Interviewer: What is the target?

Designer: A bacterial ribosomal subunit interface protein, possibly just one domain of it. The binder is an antibody Fv.

Interviewer: The target sequence is MQVQVNIDRSVQGGEKLTEFATSELETSLARFDGWVTRVEVHFTEETAAKGEDLRCAIEARPSGAQPVVVSHHASTAGEACVMAVKKLHKALDTRYSKAHDHKGADSIRHQDAGEPLDDVAEELTGEPLAK

The starting antibody is VH: EVQLVQSGAEVKKPGESLNISCKASGYTFTYFHIAWVRQLPGKGLEWMGIIYPDLSVKRYSPSFQGQVTISADKSISTAYLQWRSLKASDSAVYYCARSVPSPLNLDLWGRGTLVTVSS VL: QSVLTQPPSVSGAPGQRVTISCAGSSSTVIFVFGVYWYQQLPGTAPKLLIYGNNKRASGVPDRFSGSKSGTSASLAITGLQAEDEADYYCQSLDVERFRTVVFGTGTKVTVL

Predicted starting complex, target first:
């Protein structure tokens, strides 16, 4: 799986954040290796009402399917990344079941319902990330 | 009430195996992660590793990789820390802690399991 | 070995302010992943005090505050009270050691 990490100038971390994000994706998405060939990650700083100023957005490109786009806001880039990768894993699990095993359509129904997610409107749109 | 209940104190000899447990109650086990932390007598806290029960992912500190096994049984909301062969240097208090889906945010701790290994 | 250095001890009289520093050997770790603080009262398990650099955990009095400046982090206790006598640990992630979580060396707070 090829991982590209883009870090906005306002976000600190540079190469260390890139190393972390790449390793988190490779480890957490290992089961989708070979099917997901390309993943693009964007870190941006936004003014959020809850003080969650860091956003991690991830676009994954599974073979033969529409891109999957997810994002998460947090107070640190590391937390934003970990949560975005978990969202991506769930979305890819759903797509993988439909693409490889028709019985698997219900498996994602047991999704992680830990902390409520604020807004996940972009995670299943398939639209490319801005910039 | 939300809690982590750890198995009781253990007195063992070098070379013996051990499995200590951490049972979650009052919350949905698979929504969070479980970390293990060692505290040697009179020393600070050492992160040993973490399990993501929902993804079946485990990560170990390099110092503990190959020394212990971390596992979980989702059907009984329980995490485990296991040794194949104990050493005297394994004598410590072992804590389990719940992590919000992040390796860092340890917001709930067990009371610890004292392990004493002596010949 | 820990990469987060704390003073071994600090002390203050009741009502005073004390601060505990937390300095990493890798300056970028604290910037990216934030710093967390734990209190360990004698004979008890650690308890989360501060998460995400400066946010207090539920039930933590507002006399506890965390901050980050440059390559280091700090925990401040204002209005020091006898029950604040404990060990305090910072925590962050070490990217160079295969994404391991690292606790600081620990600081004993003594109330005079």
């Amino acid at each position: 799986m090829q991982v590209q990490v883009n870090i906005d100038r306002s976000v600190q971390g540079g190469e260390k954040l890139t190393e972390f994000a790449t390793s988190e994706l490779e480890t957490s998405l290992a089961r989708f290796d070979g099917w997901v060939t390309r993943v693009e990650v964007h870190f941006t700083e936004e003014t959020a009402a809850k003080g969650e100023d860091l956003r991690c957005a991830i676009e994954a490109r599974p073979s033969g399917a529409q891109p999957v786009v997810v994002s998460h806001h947090a107070s640190t880039a590391g937390e934003a990344c970990v949560m975005a990768v978990k969202k991506l894993h769930k979305a890819l699990d759903t797509r993988y079941s439909k693409a490889h095993d028709h019985k698997g359509a219900d498996s994602i129904r047991h999704q992680d319902a830990g902390e409520p997610l604020d807004d996940v409107a972009e995670e299943l749109t398939g639209e490319p990330l801005a910039k | 009430e939300v809690q982590l209940v750890q198995s009781g104190a253990e007195v063992k000899k070098p070379g013996e195996s051990l499995n200590i447990s951490c049972k979650a109650s009052g919350y949905t086990f698979t929504y969070f992660h479980i970390a293990w932390v060692r505290q040697l007598p009179g020393k600070g806290l050492e992160w040993m590793g973490i399990i993501y029960p929902d993804l079946s992912v485990k990560r170990y500190s390099p110092s503990f990789q190959g020394q212990v096994t971390i596992s979980a049984d989702k059907s009984i909301s329980t995490a485990y820390l296991q040794w194949r062969s104990l050493k005297a240097s394994d004598s410590a208090v072992y804590y389990c802690a719940r992590s919000v889906p992040s390796p860092l945010n340890l917001d709930l701790w067990g009371r610890g399991t004292l392990v004493t290994v002596s010949s | 070995q820990s990469v987060l250095t704390q003073p071994p001890s600090v002390s203050g009289a009741p009502g005073q302010r004390v601060t505990i520093s937390c300095a990493g050997s890798s300056s970028t770790v604290i910037f990216v992943f934030g710093v967390y603080w734990y209190q360990q009262l004698p004979g008890t398990a650690p308890k989360l005090l501060i998460y995400g650099n400066n946010k207090r955990a539920s039930g933590v009095p507002d006399r506890f505050s965390g901050s980050k400046s440059g390559t280091s982090a700090s925990l401040a206790i204002t209005g020091l009270q006898a029950e604040d006598e404990a060990d305090y640990y910072c925590q962050s992630l070490d990217v160079e050691r295969f994404r391991t979580v690292v606790f600081g060396t620990g600081t004993k707070v003594t109330v005079l």

Where is the site?

Designer: Mainly on two helical stretches of the target, around K16 to S28 and A77 to H89. Numbering is sequential along each chain, without an antibody scheme. All structures and outcomes here are model predictions, so experiments might show different binding effects.

Interviewer: Any binding benefit from heavy-chain D54→E?

Designer: None, it's a predicted liability. In CDR-H2, D54 forms a salt bridge with target K86. Glutamate keeps the charge, yet the variant has no reliable pose. That suggests the bridge depends on aspartate's shorter reach.

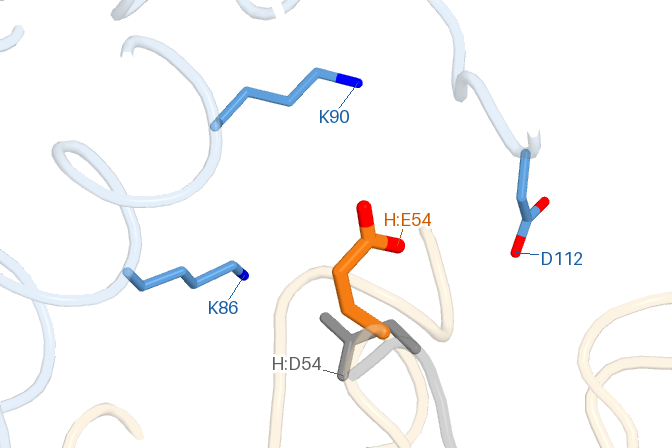
Heavy-chain D54→E near target K86, K90 and D112, with the old side chain gray, the new one orange and target residues blue. Each close-up shows one of several predicted models, with close polar atoms joined by dashes; a bond that most other predictions lack is treated as absent in the text.

Interviewer: What's heavy-chain L55→Y + light-chain V32→Y + light-chain Y36→V likely to do to binding?

Designer: Likely diminish it. L55 rests on target H89 and Y36 hydrogen-bonds to target E79. V32 lies against target G13 and L17, with a backbone hydrogen bond to G78. The variant can't be placed with confidence. Crowding by the tyrosines or loss of the Y36 hydroxyl could be responsible, but I can't separate them.

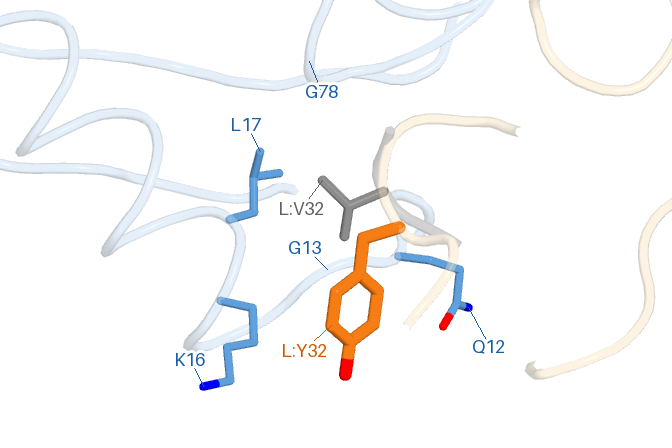
Light-chain V32→Y with target Q12, G13, K16, L17 and G78.

Interviewer: Would light-chain T28→I be preferred over the working design?

Designer: No, neither is predicted to bind better. T28, in CDR-L1, touches target K16, while isoleucine finds no lasting contact. Light-chain F33 and V95 gain contacts with target E79 and E19 respectively, perhaps compensating. The starting antibody remains the working design.

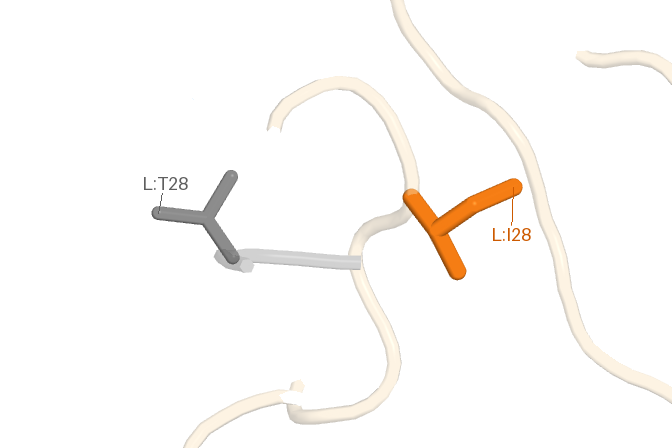
Light-chain T28→I, with the old binder laid onto the new pose and no target residue close enough to draw.

Interviewer: Briefly, what is the expected effect of light-chain R99→I?

Designer: It's expected to enhance binding, and it enters the working design. This CDR-L3 arginine lies against target F20 and S23, hydrogen-bonding to the serine. Isoleucine keeps both contacts without the bond, and light-chain E96 stops packing against target K16. A compact hydrophobic side chain probably suits the F20 ring better.

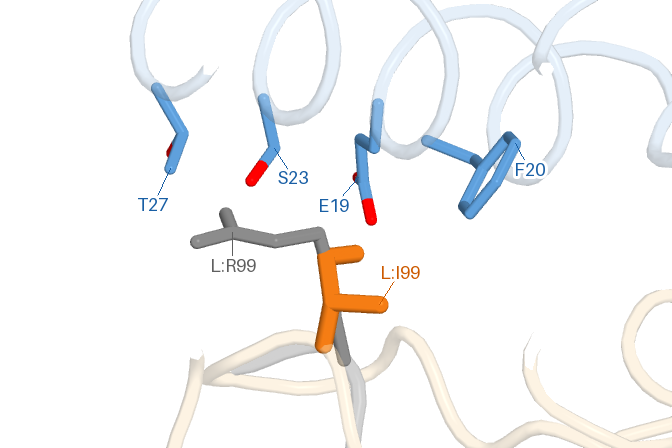
Light-chain R99→I with target E19, F20, S23 and T27.

Interviewer: Any benefit from heavy-chain D54→F + heavy-chain L108→F + light-chain A57→G?

Designer: None, it's a large predicted liability, with no dependable pose. L108 and A57 have no stable target contacts beforehand. Phenylalanine can't replace D54's salt bridge to target K86, making it the natural suspect, though the other mutations may contribute.

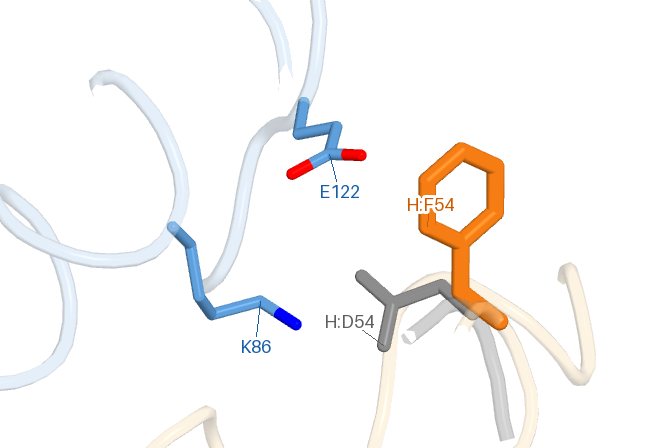
Heavy-chain D54→F with target K86 and E122, the variant laid onto the earlier design's pose.

Interviewer: What's light-chain F31→D likely to do?

Designer: Likely nothing to binding. This CDR-L1 position trades packing against target Q12 for a salt bridge with K16, which also gains backbone hydrogen bonds from light-chain S26 and T28. Exposed polar contacts compete with water, which may explain the even trade. We keep F31.

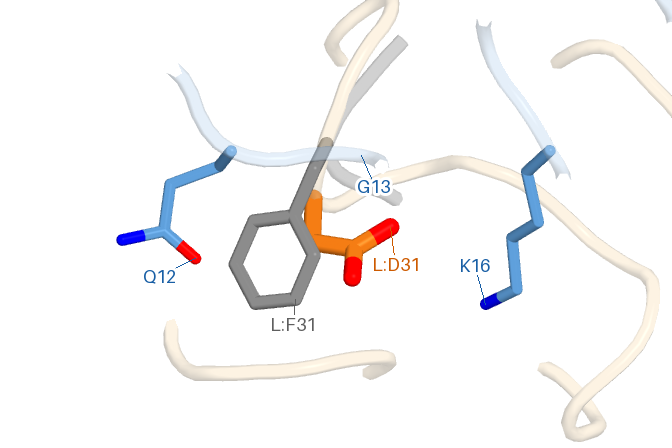
Light-chain F31→D with target Q12, G13 and K16.

Interviewer: Would heavy-chain P101→Y be preferred for engaging the target?

Designer: No, the working design is predicted to bind better. P101, in CDR-H3, sits against target M83. Tyrosine reaches E79 as well, but the pose shifts. Light-chain V32 gains target G13, while light-chain I99 loses S23. Proline's small, rigid ring may simply fit better.

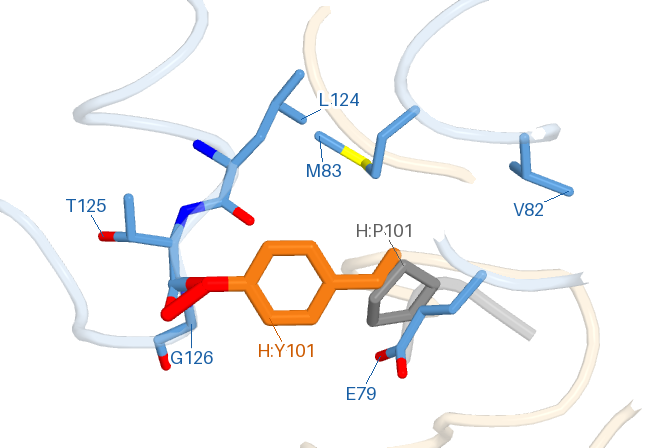
Heavy-chain P101→Y with target E79, V82, M83 and L124 to G126.

Interviewer: In short, what should we expect from light-chain T28→N?

Designer: Enhanced binding is expected, so we carry it forward. Asparagine packs against target K16 just as threonine does, and the contacts don't explain the gain.

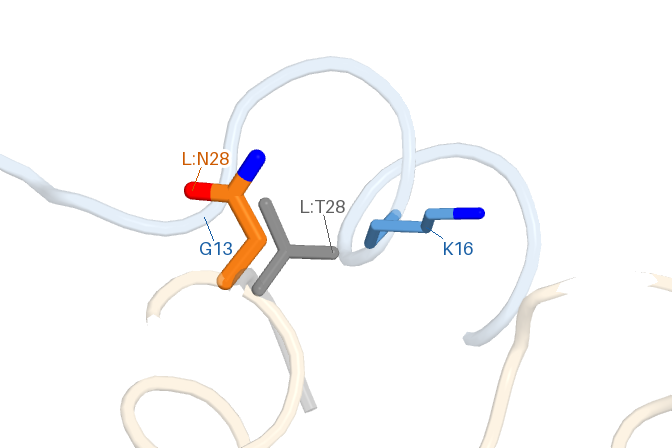
Light-chain T28→N with target G13 and K16.

Interviewer: Any binding benefit from light-chain V95→F?

Designer: None, it's predicted to hurt. V95, in CDR-L3, touches target K16 and E19 and makes a backbone hydrogen bond to K16. Phenylalanine touches K16 and F20 without that bond, and the pose moves, bringing light-chain I99 against E19. The ring may be hard to accommodate in this version of the loop.

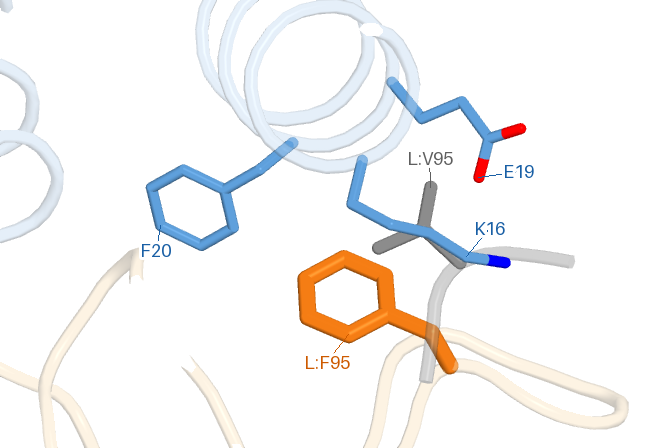
Light-chain V95→F with target K16, E19 and F20.

Interviewer: What's light-chain F31→D + V95→F + F98→G likely to do to binding?

Designer: Likely enhance it, and all three join the working design. D31 only grazes target Q12 and G13, where F31 rests on Q12. F95 keeps valine's packing against target K16 and E19 but not its hydrogen bond, and light-chain I99 gains E19. Position 98 has no consistent contact either way. Glycine might let the loop accommodate F95, but it's never tried alone, so the credit belongs to the combination.

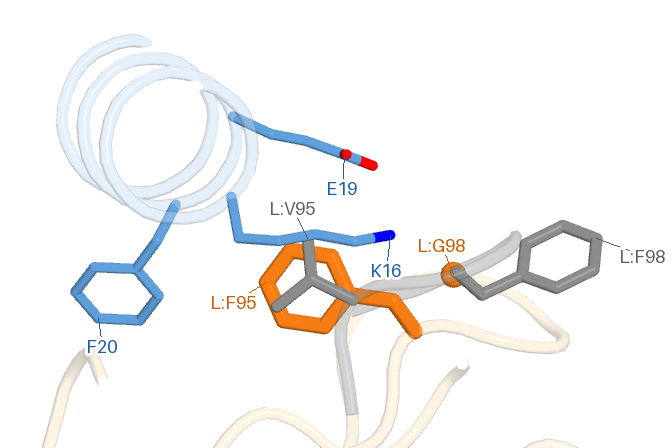
Light-chain V95→F + F98→G with target K16, E19 and F20.

Interviewer: Would heavy-chain G26→L + light-chain F33→R + light-chain F95→E be preferred?

Designer: No, the working design is predicted to bind far better, and the variant has no trustworthy pose. G26 has no regular contact, but F33 nestles among target F20, G78, E79 and V82, and F95 covers K16 and E19. Replacing both rings with charges plausibly disrupts that packing, though no single mutation can be blamed.

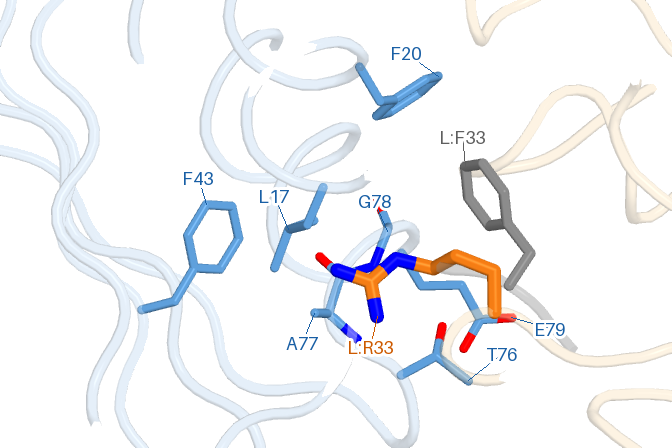
Light-chain F33→R with target L17, F20, F43 and T76 to E79, the variant laid onto the earlier design's pose.

Interviewer: What's the expected effect of light-chain I99→E?

Designer: It's expected to diminish binding greatly. Isoleucine contacts target E19 and F20, and glutamate keeps only F20. The pose shifts, separating heavy-chain P101 from target E79 and light-chain F33 from V82, and breaking light-chain V32's backbone bond to T76. Repulsion from E19 would explain why glutamate fares so poorly where arginine is tolerated.

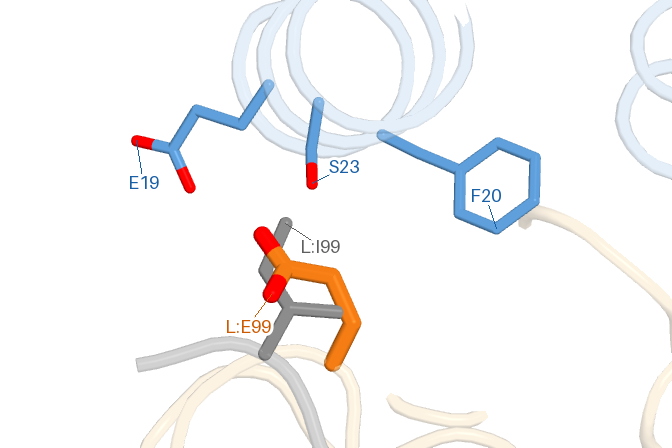
Light-chain I99→E with target E19, F20 and S23.

Interviewer: Any benefit from heavy-chain V100→G?

Designer: Yes, a predicted benefit, and we keep it. Valine touches target M83, while glycine has no persistent contact. The pose adjusts, and target V82 gains heavy-chain P101 as a partner while losing light-chain F33. Removing bulk may let CDR-H3 settle more comfortably.

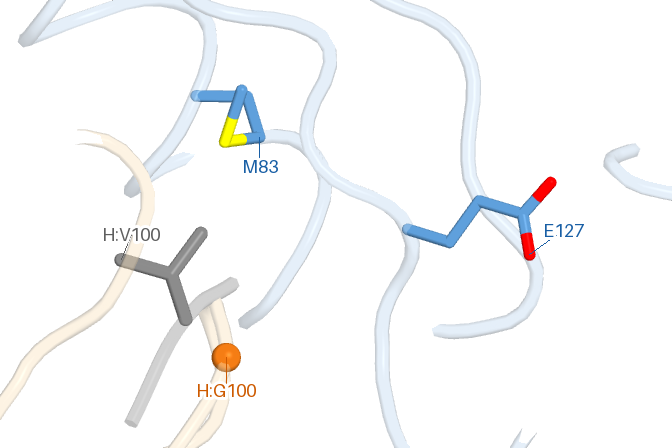
Heavy-chain V100→G with target M83 and E127.

Interviewer: What's heavy-chain D107→I likely to do to binding?

Designer: Likely nothing. The pose shifts, and this CDR-H3 position swaps contact with target L129 for G126. Both lie in the target's tail, which may be too pliable to favor either side chain. D107 stays.

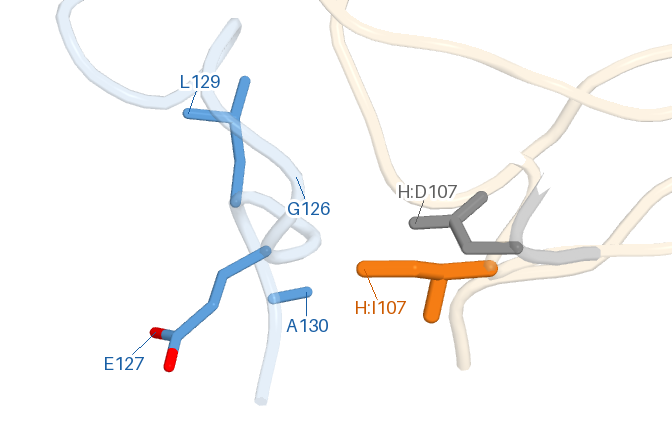
Heavy-chain D107→I with target G126, E127, L129 and A130.

Interviewer: Would heavy-chain Y52→P be preferred over the working design?

Designer: No, its predicted binding is far weaker. Y52, in CDR-H2, packs against and hydrogen-bonds to target E24, and proline does neither. In the shifted pose, light-chain F33 regains target V82, but heavy-chain H33 and D54 both lose K86. Proline may distort the loop as well as removing a contact.

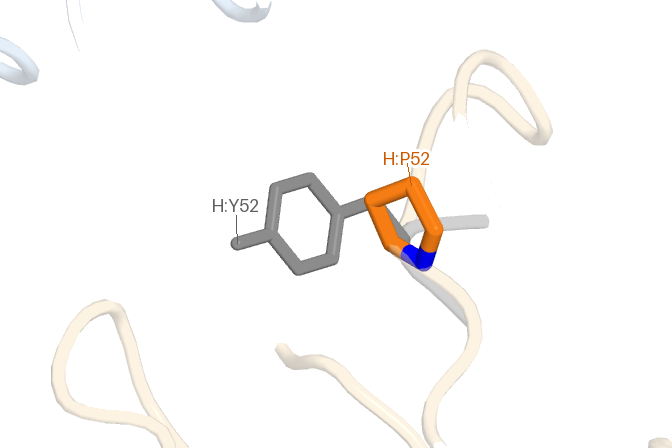
Heavy-chain Y52→P, with the old binder laid onto the new pose and no target residue near enough to draw.

Interviewer: Which design is best overall?

Designer: The one with heavy-chain V100→G and light-chain T28→N + F31→D + V95→F + F98→G + R99→I. It's predicted to bind far better than the start, with a confidently modelled interface.

Its sequence is VH: EVQLVQSGAEVKKPGESLNISCKASGYTFTYFHIAWVRQLPGKGLEWMGIIYPDLSVKRYSPSFQGQVTISADKSISTAYLQWRSLKASDSAVYYCARSGPSPLNLDLWGRGTLVTVSS VL: QSVLTQPPSVSGAPGQRVTISCAGSSSNVIDVFGVYWYQQLPGTAPKLLIYGNNKRASGVPDRFSGSKSGTSASLAITGLQAEDEADYYCQSLDFERGITVVFGTGTKVTVL

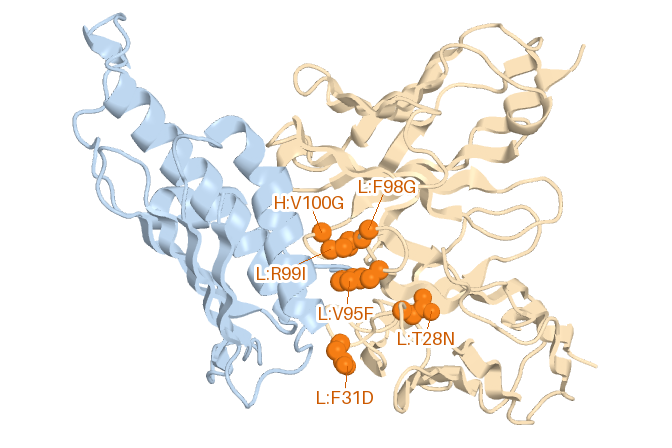
The whole final complex, target pale blue and binder pale orange, with side chains that differ from the start as orange spheres.

Interviewer: So what does this target want from a binder?

Designer: The predictions favor hydrophobic packing around target F20, from light-chain V32, F33 and I99, plus F95 when D31 and G98 accompany it. They also favor asparagine at light-chain 28.

The heavy chain supplies the polar anchors: H33 and the short, acidic D54 for target K86, and Y52 and R59 for target E24. Near target M83, the predictions prefer compact heavy-chain residues, G100 and P101.

They argue against lengthening heavy-chain D54, putting tyrosine at heavy-chain 101 or proline at heavy-chain 52, and bringing charge into the F20 patch, especially an acid beside target E19.